Student: The target is large ribosomal subunit protein eL20, or the part of it given here: MSEVKVFRVMGELRKPNYQSKFTKEVAALKPEQAIEMIYTNIGSKHRAKRYQIKIDKVEEISPERIESPTIRKLTLTEEETRS

The starting design is a minibinder of 94 residues: SEMVLEGMWDLFAEMMRVINRFVRRYGFSKRSKQELIDELYRVMDDVEREIEANPIYSQSRRALEALLRRYYRIFVRRARRLAKVLAKRQAANN

Predicted starting complex, target first:
């Protein structure tokens, strides 16, 4: 039975007149799902083509290393329910 | 496909390098740069359509790389032609 995990996805957004690096933390079952969520989220927010988004690294992170307040709140709630 | 997106990312970056070189060489305005960017997007749309139409490009790195090189050459030819037109237009306005 699959367990929801937290992934840190790092990459670059490159548009003709704008370039930035990003780090996003997302809850997903698999790294492939996390990557798709990032493409959808960044593509929608920045009106970026998928080929304008490069994924450099995807890593599963433990609850104590989570930097996103929203994701941290969700994982703490899940741990509290479990314990 | 990860291979396809990586290839298209590289093609996009190389085409932008061509555009930026012309902008620096001729001192093009934002409007002129946008005309080159519009051509870039037209080429990238054609690349996407061809990749979507034939599964070979998601299955063969060699086939994909050959396609991307072909479209790069097409873009460079069109961009050079457009840059000359823009440079002439710019000189006429000075």
């Amino acid at each position: 039975m699959s367990e929801v995990k937290v992934f840190r996805v790092m990459g670059e957004l490159r548009k003709p007149n704008y370039q930035s690096k990003f780090t996003k933390e997302v809850a997903a079952l698999k790294p492939e799902q996390a990557i798709e969520m990032i493409y959808t989220n960044i593509g929608s927010k920045h009106r970026a083509k998928r080929y304008q988004i490069k994924i450099d690294k995807v890593e599963e992170i433990s609850p104590e290393r989570i930097e996103s307040p929203t994701i941290r709140k969700l994982t703490l709630t899940e741990e509290e329910t479990r314990s | 496909s990860e291979m396809v997106l990586e290839g298209m990312w590289d093609l996009f970056a190389e085409m932008m390098r061509v555009i930026n070189r012309f902008v620096r060489r001729y001192g093009f305005s934002k409007r002129s740069k946008q005309e080159l960017i519009d051509e870039l997007y037209r080429v990238m749309d054609d690349v996407e359509r061809e990749i979507e139409a034939n599964p070979i490009y998601s299955q063969s790195r060699r086939a994909l790389e050959a396609l991307l090189r072909r479209y790069y050459r097409i873009f460079v030819r069109r961009a050079r032609r457009l840059a000359k037109v823009l440079a002439k237009r710019q000189a006429a306005n000075n």

How does it sit on the target?

Tutor: Every structure and outcome here is computed by structure prediction, and none is measured. The binder uses two helices. On the first, L5 lies against target Y39 and R50, M8 against target Y51, and M16 against target P16. W9 spreads across target E12, R14, Q52, I53 and K54, while F12 nestles among target R14, K15, P16, Y51 and Q52.

On the second helix, K33 hydrogen-bonds to target N17, and I37 and Y41 rest on target P16 in the same loop. Y41 also hydrogen-bonds to target Q52, and M44 and E48 lean on target Y51.

Student: The first round combines F12Y, A13Q and K33R. F12 is in that central niche, A13 grazes target R14, and K33 bonds to target N17. What happens?

Tutor: The variant ranks better and becomes the working design. Y12 packs against target Y51 and Q52 and hydrogen-bonds to both Q52 and the backbone of target R14. Q13 also bonds to that arginine, and R33 reaches the backbone of target P16 as well as N17. W9 loses touch with target E12. The added hydrogen bonds probably help, but no single edit can take the credit.

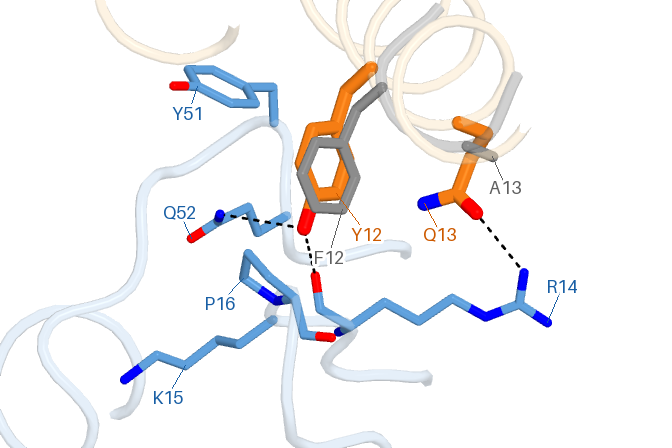
F12Y and A13Q beside target R14, K15, P16, Y51 and Q52, with old side chains in gray, new ones in orange and target residues in blue. In every panel, a dashed line is a polar contact in that particular model; the text follows the consensus of the predictions, so the two can differ.

Student: M16 rests on target P16. What does M16F do?

Tutor: It ranks far worse and is dropped. F16 still touches the proline, so the contacts don't explain the fall. Perhaps a rigid ring fits less easily here than flexible methionine.

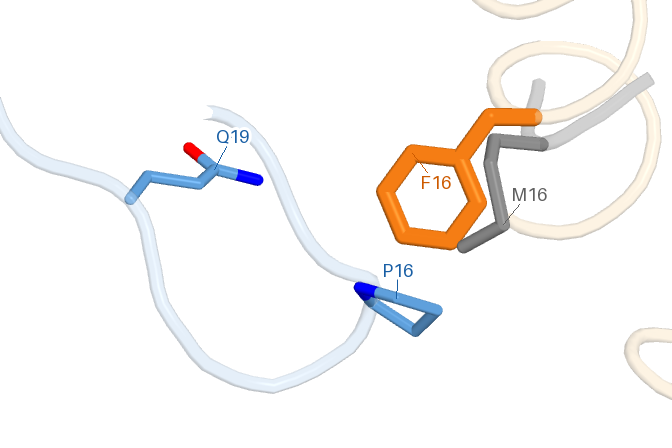
M16F with target P16 and Q19.

Student: And M8I, where the methionine lies against target Y51?

Tutor: The calculation disfavors it, so M8 stays. I8 meets the same tyrosine, leaving the cause unclear. Isoleucine is shorter and branches next to the backbone, which may suit this helical site less well.

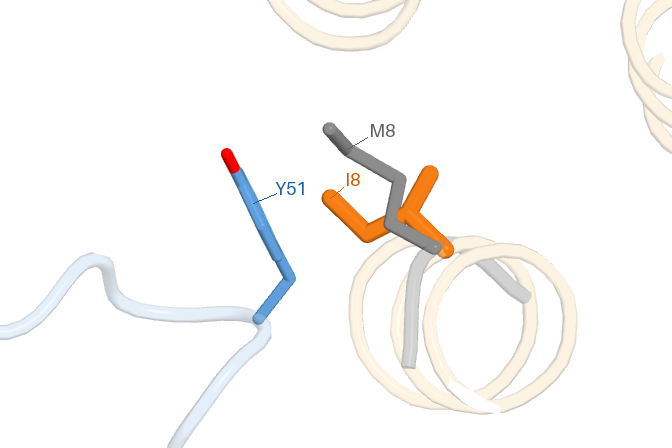
M8I next to target Y51.

Student: Q34, on the second helix, only brushes target N17. How does Q34K fare?

Tutor: It ranks about the same and isn't kept. K34 finds no lasting partner on the target, and there was probably little to lose.

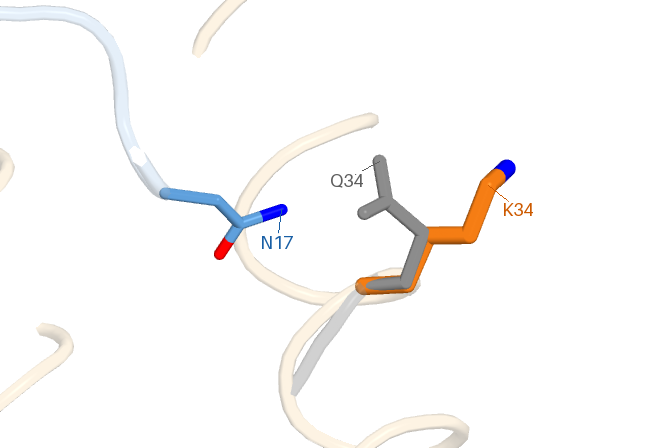
Q34K near target N17.

Student: E48 leans on target Y51. What about removing its charge with E48Q?

Tutor: The ranking is essentially unchanged, and E48 remains. Q48 has no stable contact, while Y12 gains packing against target R14. Either these changes offset each other or the glutamate's contact matters little.

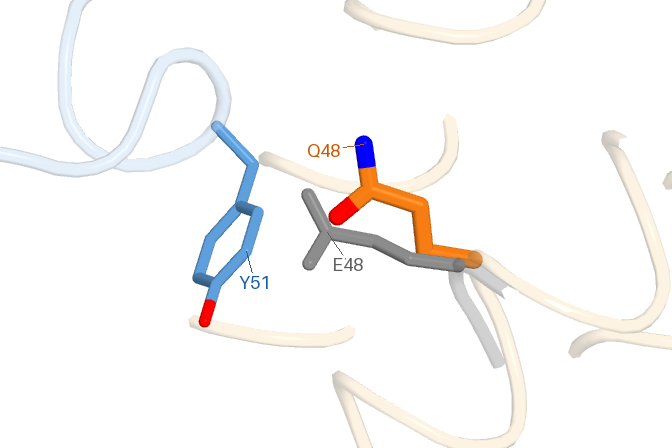
E48Q alongside target Y51.

Student: R33 hydrogen-bonds to target N17 and the backbone of target P16. What comes of R33M?

Tutor: It ranks worse and is set aside. M33 doesn't hold on to the target. Methionine is long but lacks arginine's hydrogen-bond donors, which likely secure the loop.

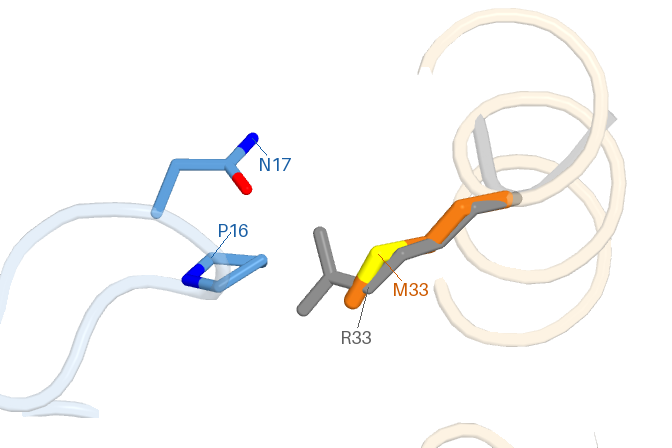
R33M by target P16 and N17.

Student: What if Q34, with its glancing touch on target N17, gets the edit Q34M?

Tutor: That comes out about level, so the working design stands. M34 skims the asparagine much as glutamine does, suggesting a position on the fringe of the interface.

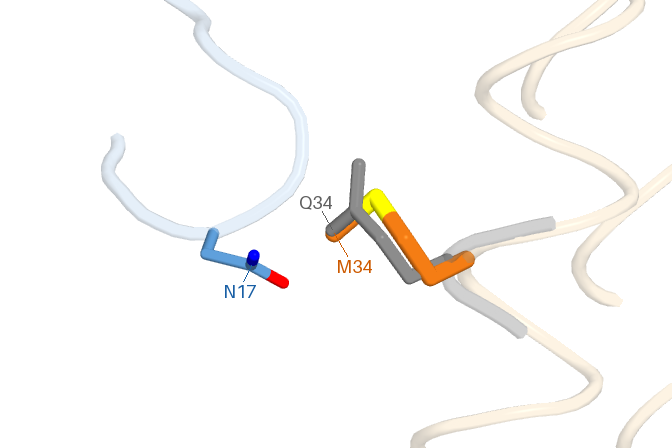
Q34M with target N17.

Student: Next come Q34Y, Y41T and E48W together. Q34 brushes target N17, Y41 contacts target P16 and Q52, and E48 touches target Y51. The result?

Tutor: The set is strongly disfavored and discarded. The binder can't be placed on the target with confidence, so there are no new contacts to read. Losing the Y41 ring or adding bulk elsewhere could be responsible.

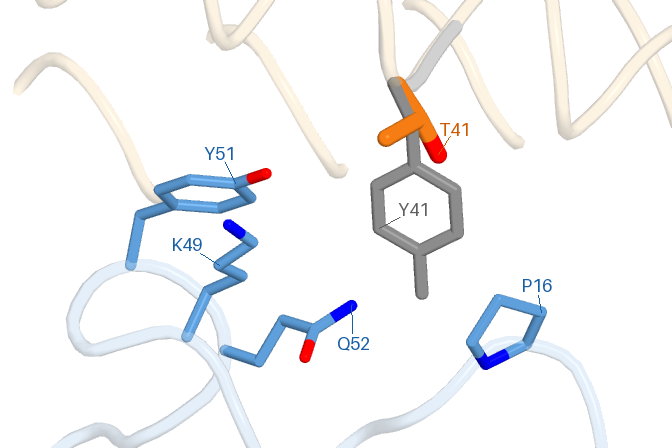
Y41T, overlaid on the working design's pose, with target P16, K49, Y51 and Q52.

Student: How about R33A, which trims the arginine bonded to target P16 and N17?

Tutor: It ranks worse, and R33 is retained. A33 makes no persistent contact. Since both a long and a short nonpolar side chain fall behind, the arginine's polar tip seems to be what counts.

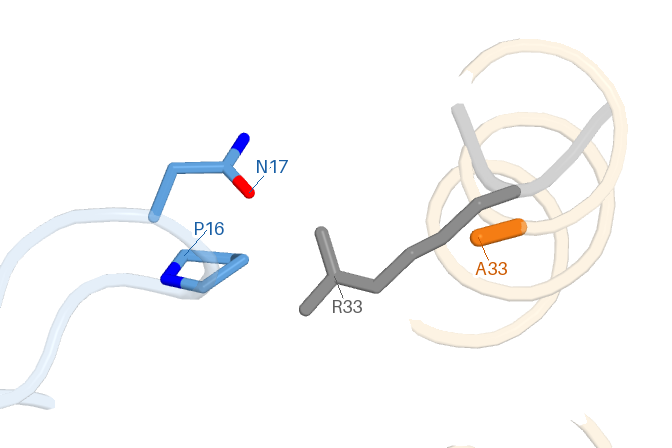
R33A beside target P16 and N17.

Student: Y12 packs against target Y51 and Q52, bonding to Q52 and the target's R14 backbone. What does Y12H give?

Tutor: Roughly a tie, and Y12 stays. H12 preserves that packing and the bond to target Q52, although neither it nor Q13 now bonds to target R14. A smaller polar ring apparently does most of the job, so those bonds to the arginine may be dispensable.

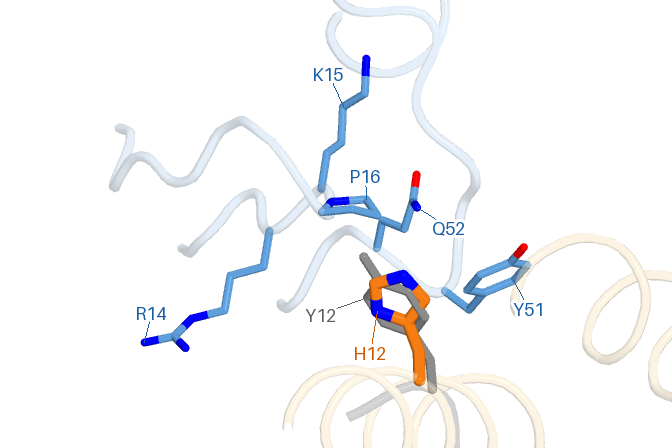
Y12H among target R14, K15, P16, Y51 and Q52.

Student: Another round joins L5H, Y12T and E48K. L5 lies on target Y39 and R50, Y12 engages target R14, Y51 and Q52, and E48 meets target Y51. How does it rank?

Tutor: Far worse, and none of the edits carries forward. No reliable pose emerges. Removing the ring at binder position 12 is a plausible cause, but it can't be separated from the other edits.

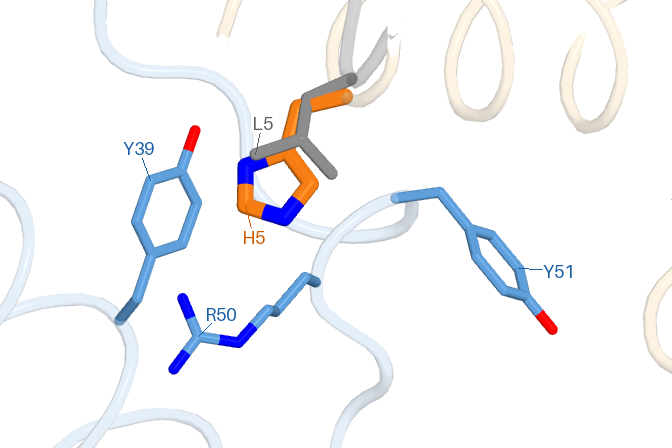
L5H, superimposed on the working design's pose, with target Y39, R50 and Y51.

Student: And Y12G alone, taking away the side chain that sits by target R14, Y51 and Q52?

Tutor: The calculation heavily disfavors it, so the tyrosine remains. G12 has no dependable contact, and E48 comes off target Y51 too. Glycine probably leaves a hole in the interface and may also loosen the helix.

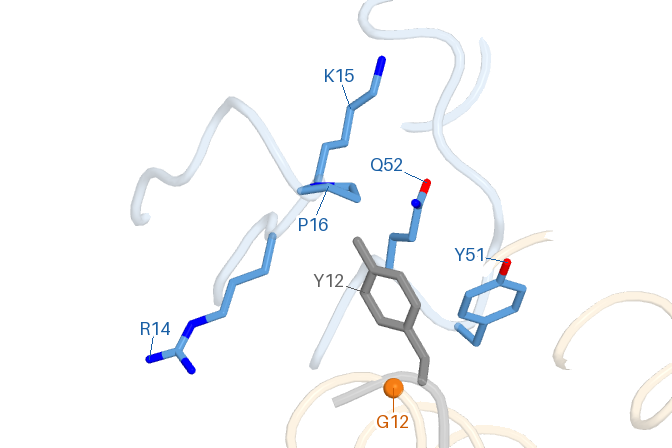
Y12G with target R14, K15, P16, Y51 and Q52.

Student: What about M16F, R33Q and Y41Q? All three old residues touch target P16, with R33 also bonding to target N17 and Y41 to target Q52.

Tutor: This ranks far worse and isn't adopted. F16 lies against target R14 and P16, Q33 loses its hold, and Q41 keeps the proline contact without the hydrogen bond. Elsewhere, W9 regains target E12, Y12 packs against target R14 and Q34 bonds to target N17, while E48 leaves target Y51. New contacts evidently needn't mean a better design. M16F is very costly alone, so the share of the other edits is uncertain.

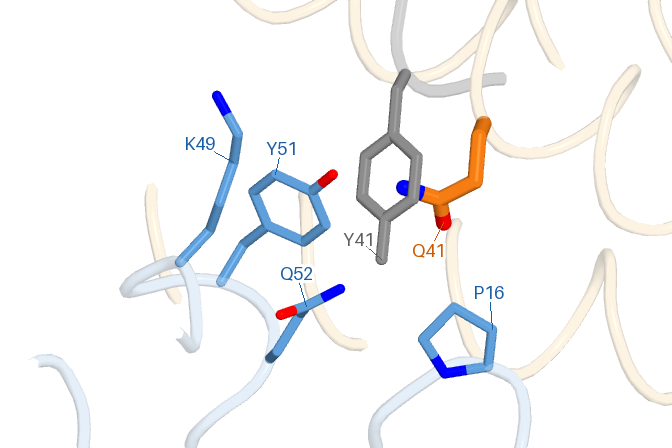
Y41Q near target P16, K49, Y51 and Q52.

Student: Y41E changes only that tyrosine, which rests on target P16 and bonds to target Q52. What follows?

Tutor: It is disfavored, and Y41 is kept. E41 sustains neither contact. Tyrosine likely fits because it offers a broad surface to the proline and has the reach for a hydrogen bond.

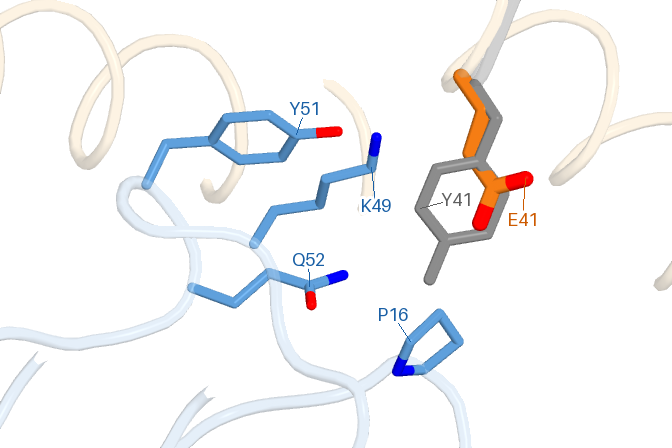
Y41E beside target P16, K49, Y51 and Q52.

Student: Now take Y12R, R33E and E48I. Y12 contacts target R14, Y51 and Q52, R33 holds target P16 and N17, and E48 leans on target Y51. Where does that land?

Tutor: It ranks far worse, leaving the working design as it is. The binder's placement is too uncertain to assign contacts. Losing both the central ring and the hydrogen-bond donors at binder position 33 may explain it.

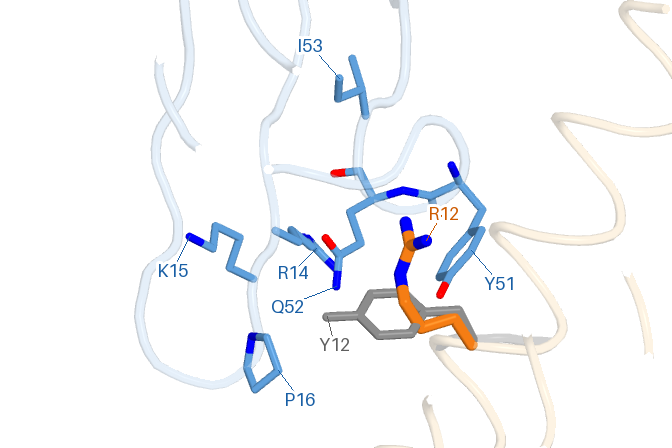
Y12R, laid onto the working design's pose, with target R14, K15, P16, Y51, Q52 and I53.

Student: Y12S keeps a hydroxyl where tyrosine meets target R14, Y51 and Q52. How does it do?

Tutor: It is strongly disfavored and goes no further. S12 touches only target Y51, while Q13 loses its bond to target R14 and E48 its packing on target Y51. Serine presumably can't span the niche as tyrosine or histidine can.

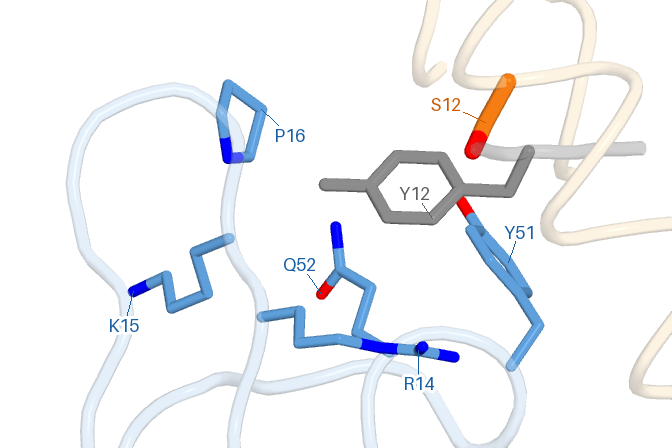
Y12S among target R14, K15, P16, Y51 and Q52.

Student: L5 lies against target Y39 and R50. What is the effect of L5D?

Tutor: It ranks better and enters the working design. D5 trades the leucine's packing for a salt bridge with target R50, and Y41 no longer packs against target P16. Pairing with the arginine's positive charge appears to be worth more than the nonpolar contact.

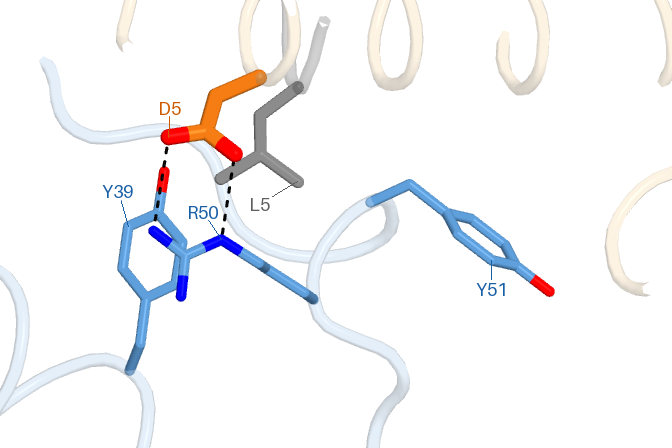
L5D with target Y39, R50 and Y51.

Student: On that design come Y12F, M16W and D45L. Y12 engages target R14, Y51 and Q52, M16 rests on target P16, and D45, on the second helix, forms a salt bridge with target K49. What happens?

Tutor: The trio ranks far worse and is rejected, with no trustworthy pose. The starting design docks with F12, so suspicion falls more on the bulky W16 or the lost charge pair, though neither is isolated.

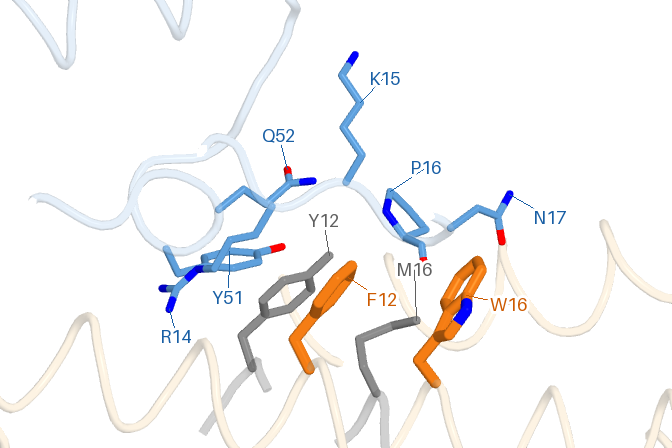
Y12F and M16W with target R14, K15, P16, N17, Y51 and Q52.

Student: Which design is best overall?

Tutor: The one carrying L5D, F12Y, A13Q and K33R. It ranks better than the start, and its interface is predicted with confidence. Its sequence is: SEMVDEGMWDLYQEMMRVINRFVRRYGFSKRSRQELIDELYRVMDDVEREIEANPIYSQSRRALEALLRRYYRIFVRRARRLAKVLAKRQAANN

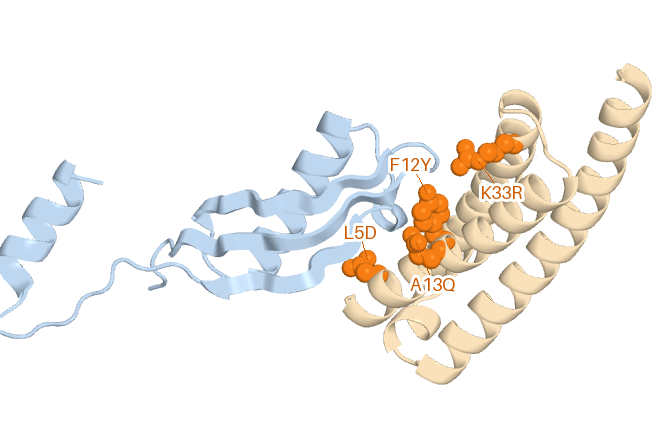
The whole final complex, with the target pale blue, the binder pale orange and the side chains that differ from the start as orange spheres.

Student: So what does this target want from a binder?

Tutor: The predictions favor a ring at binder position 12, against target Y51 and Q52, with tyrosine and histidine about equal. Around it they favor aspartate at 5 to pair with target R50, arginine at 33 to bond to the target's P16 and N17 loop, and tyrosine at 41 to reach target Q52. Flexible methionines at 8 and 16 suit target Y51 and P16, respectively.

Binder W9, Q13, I37, M44 and D45 also form part of the modelled interface, though none is tested alone. Binder positions 34 and 48 tolerate the single edits tried. The predictions argue against glycine or serine at 12, a bulky ring at 16, isoleucine at 8, nonpolar residues at 33 and glutamate at 41.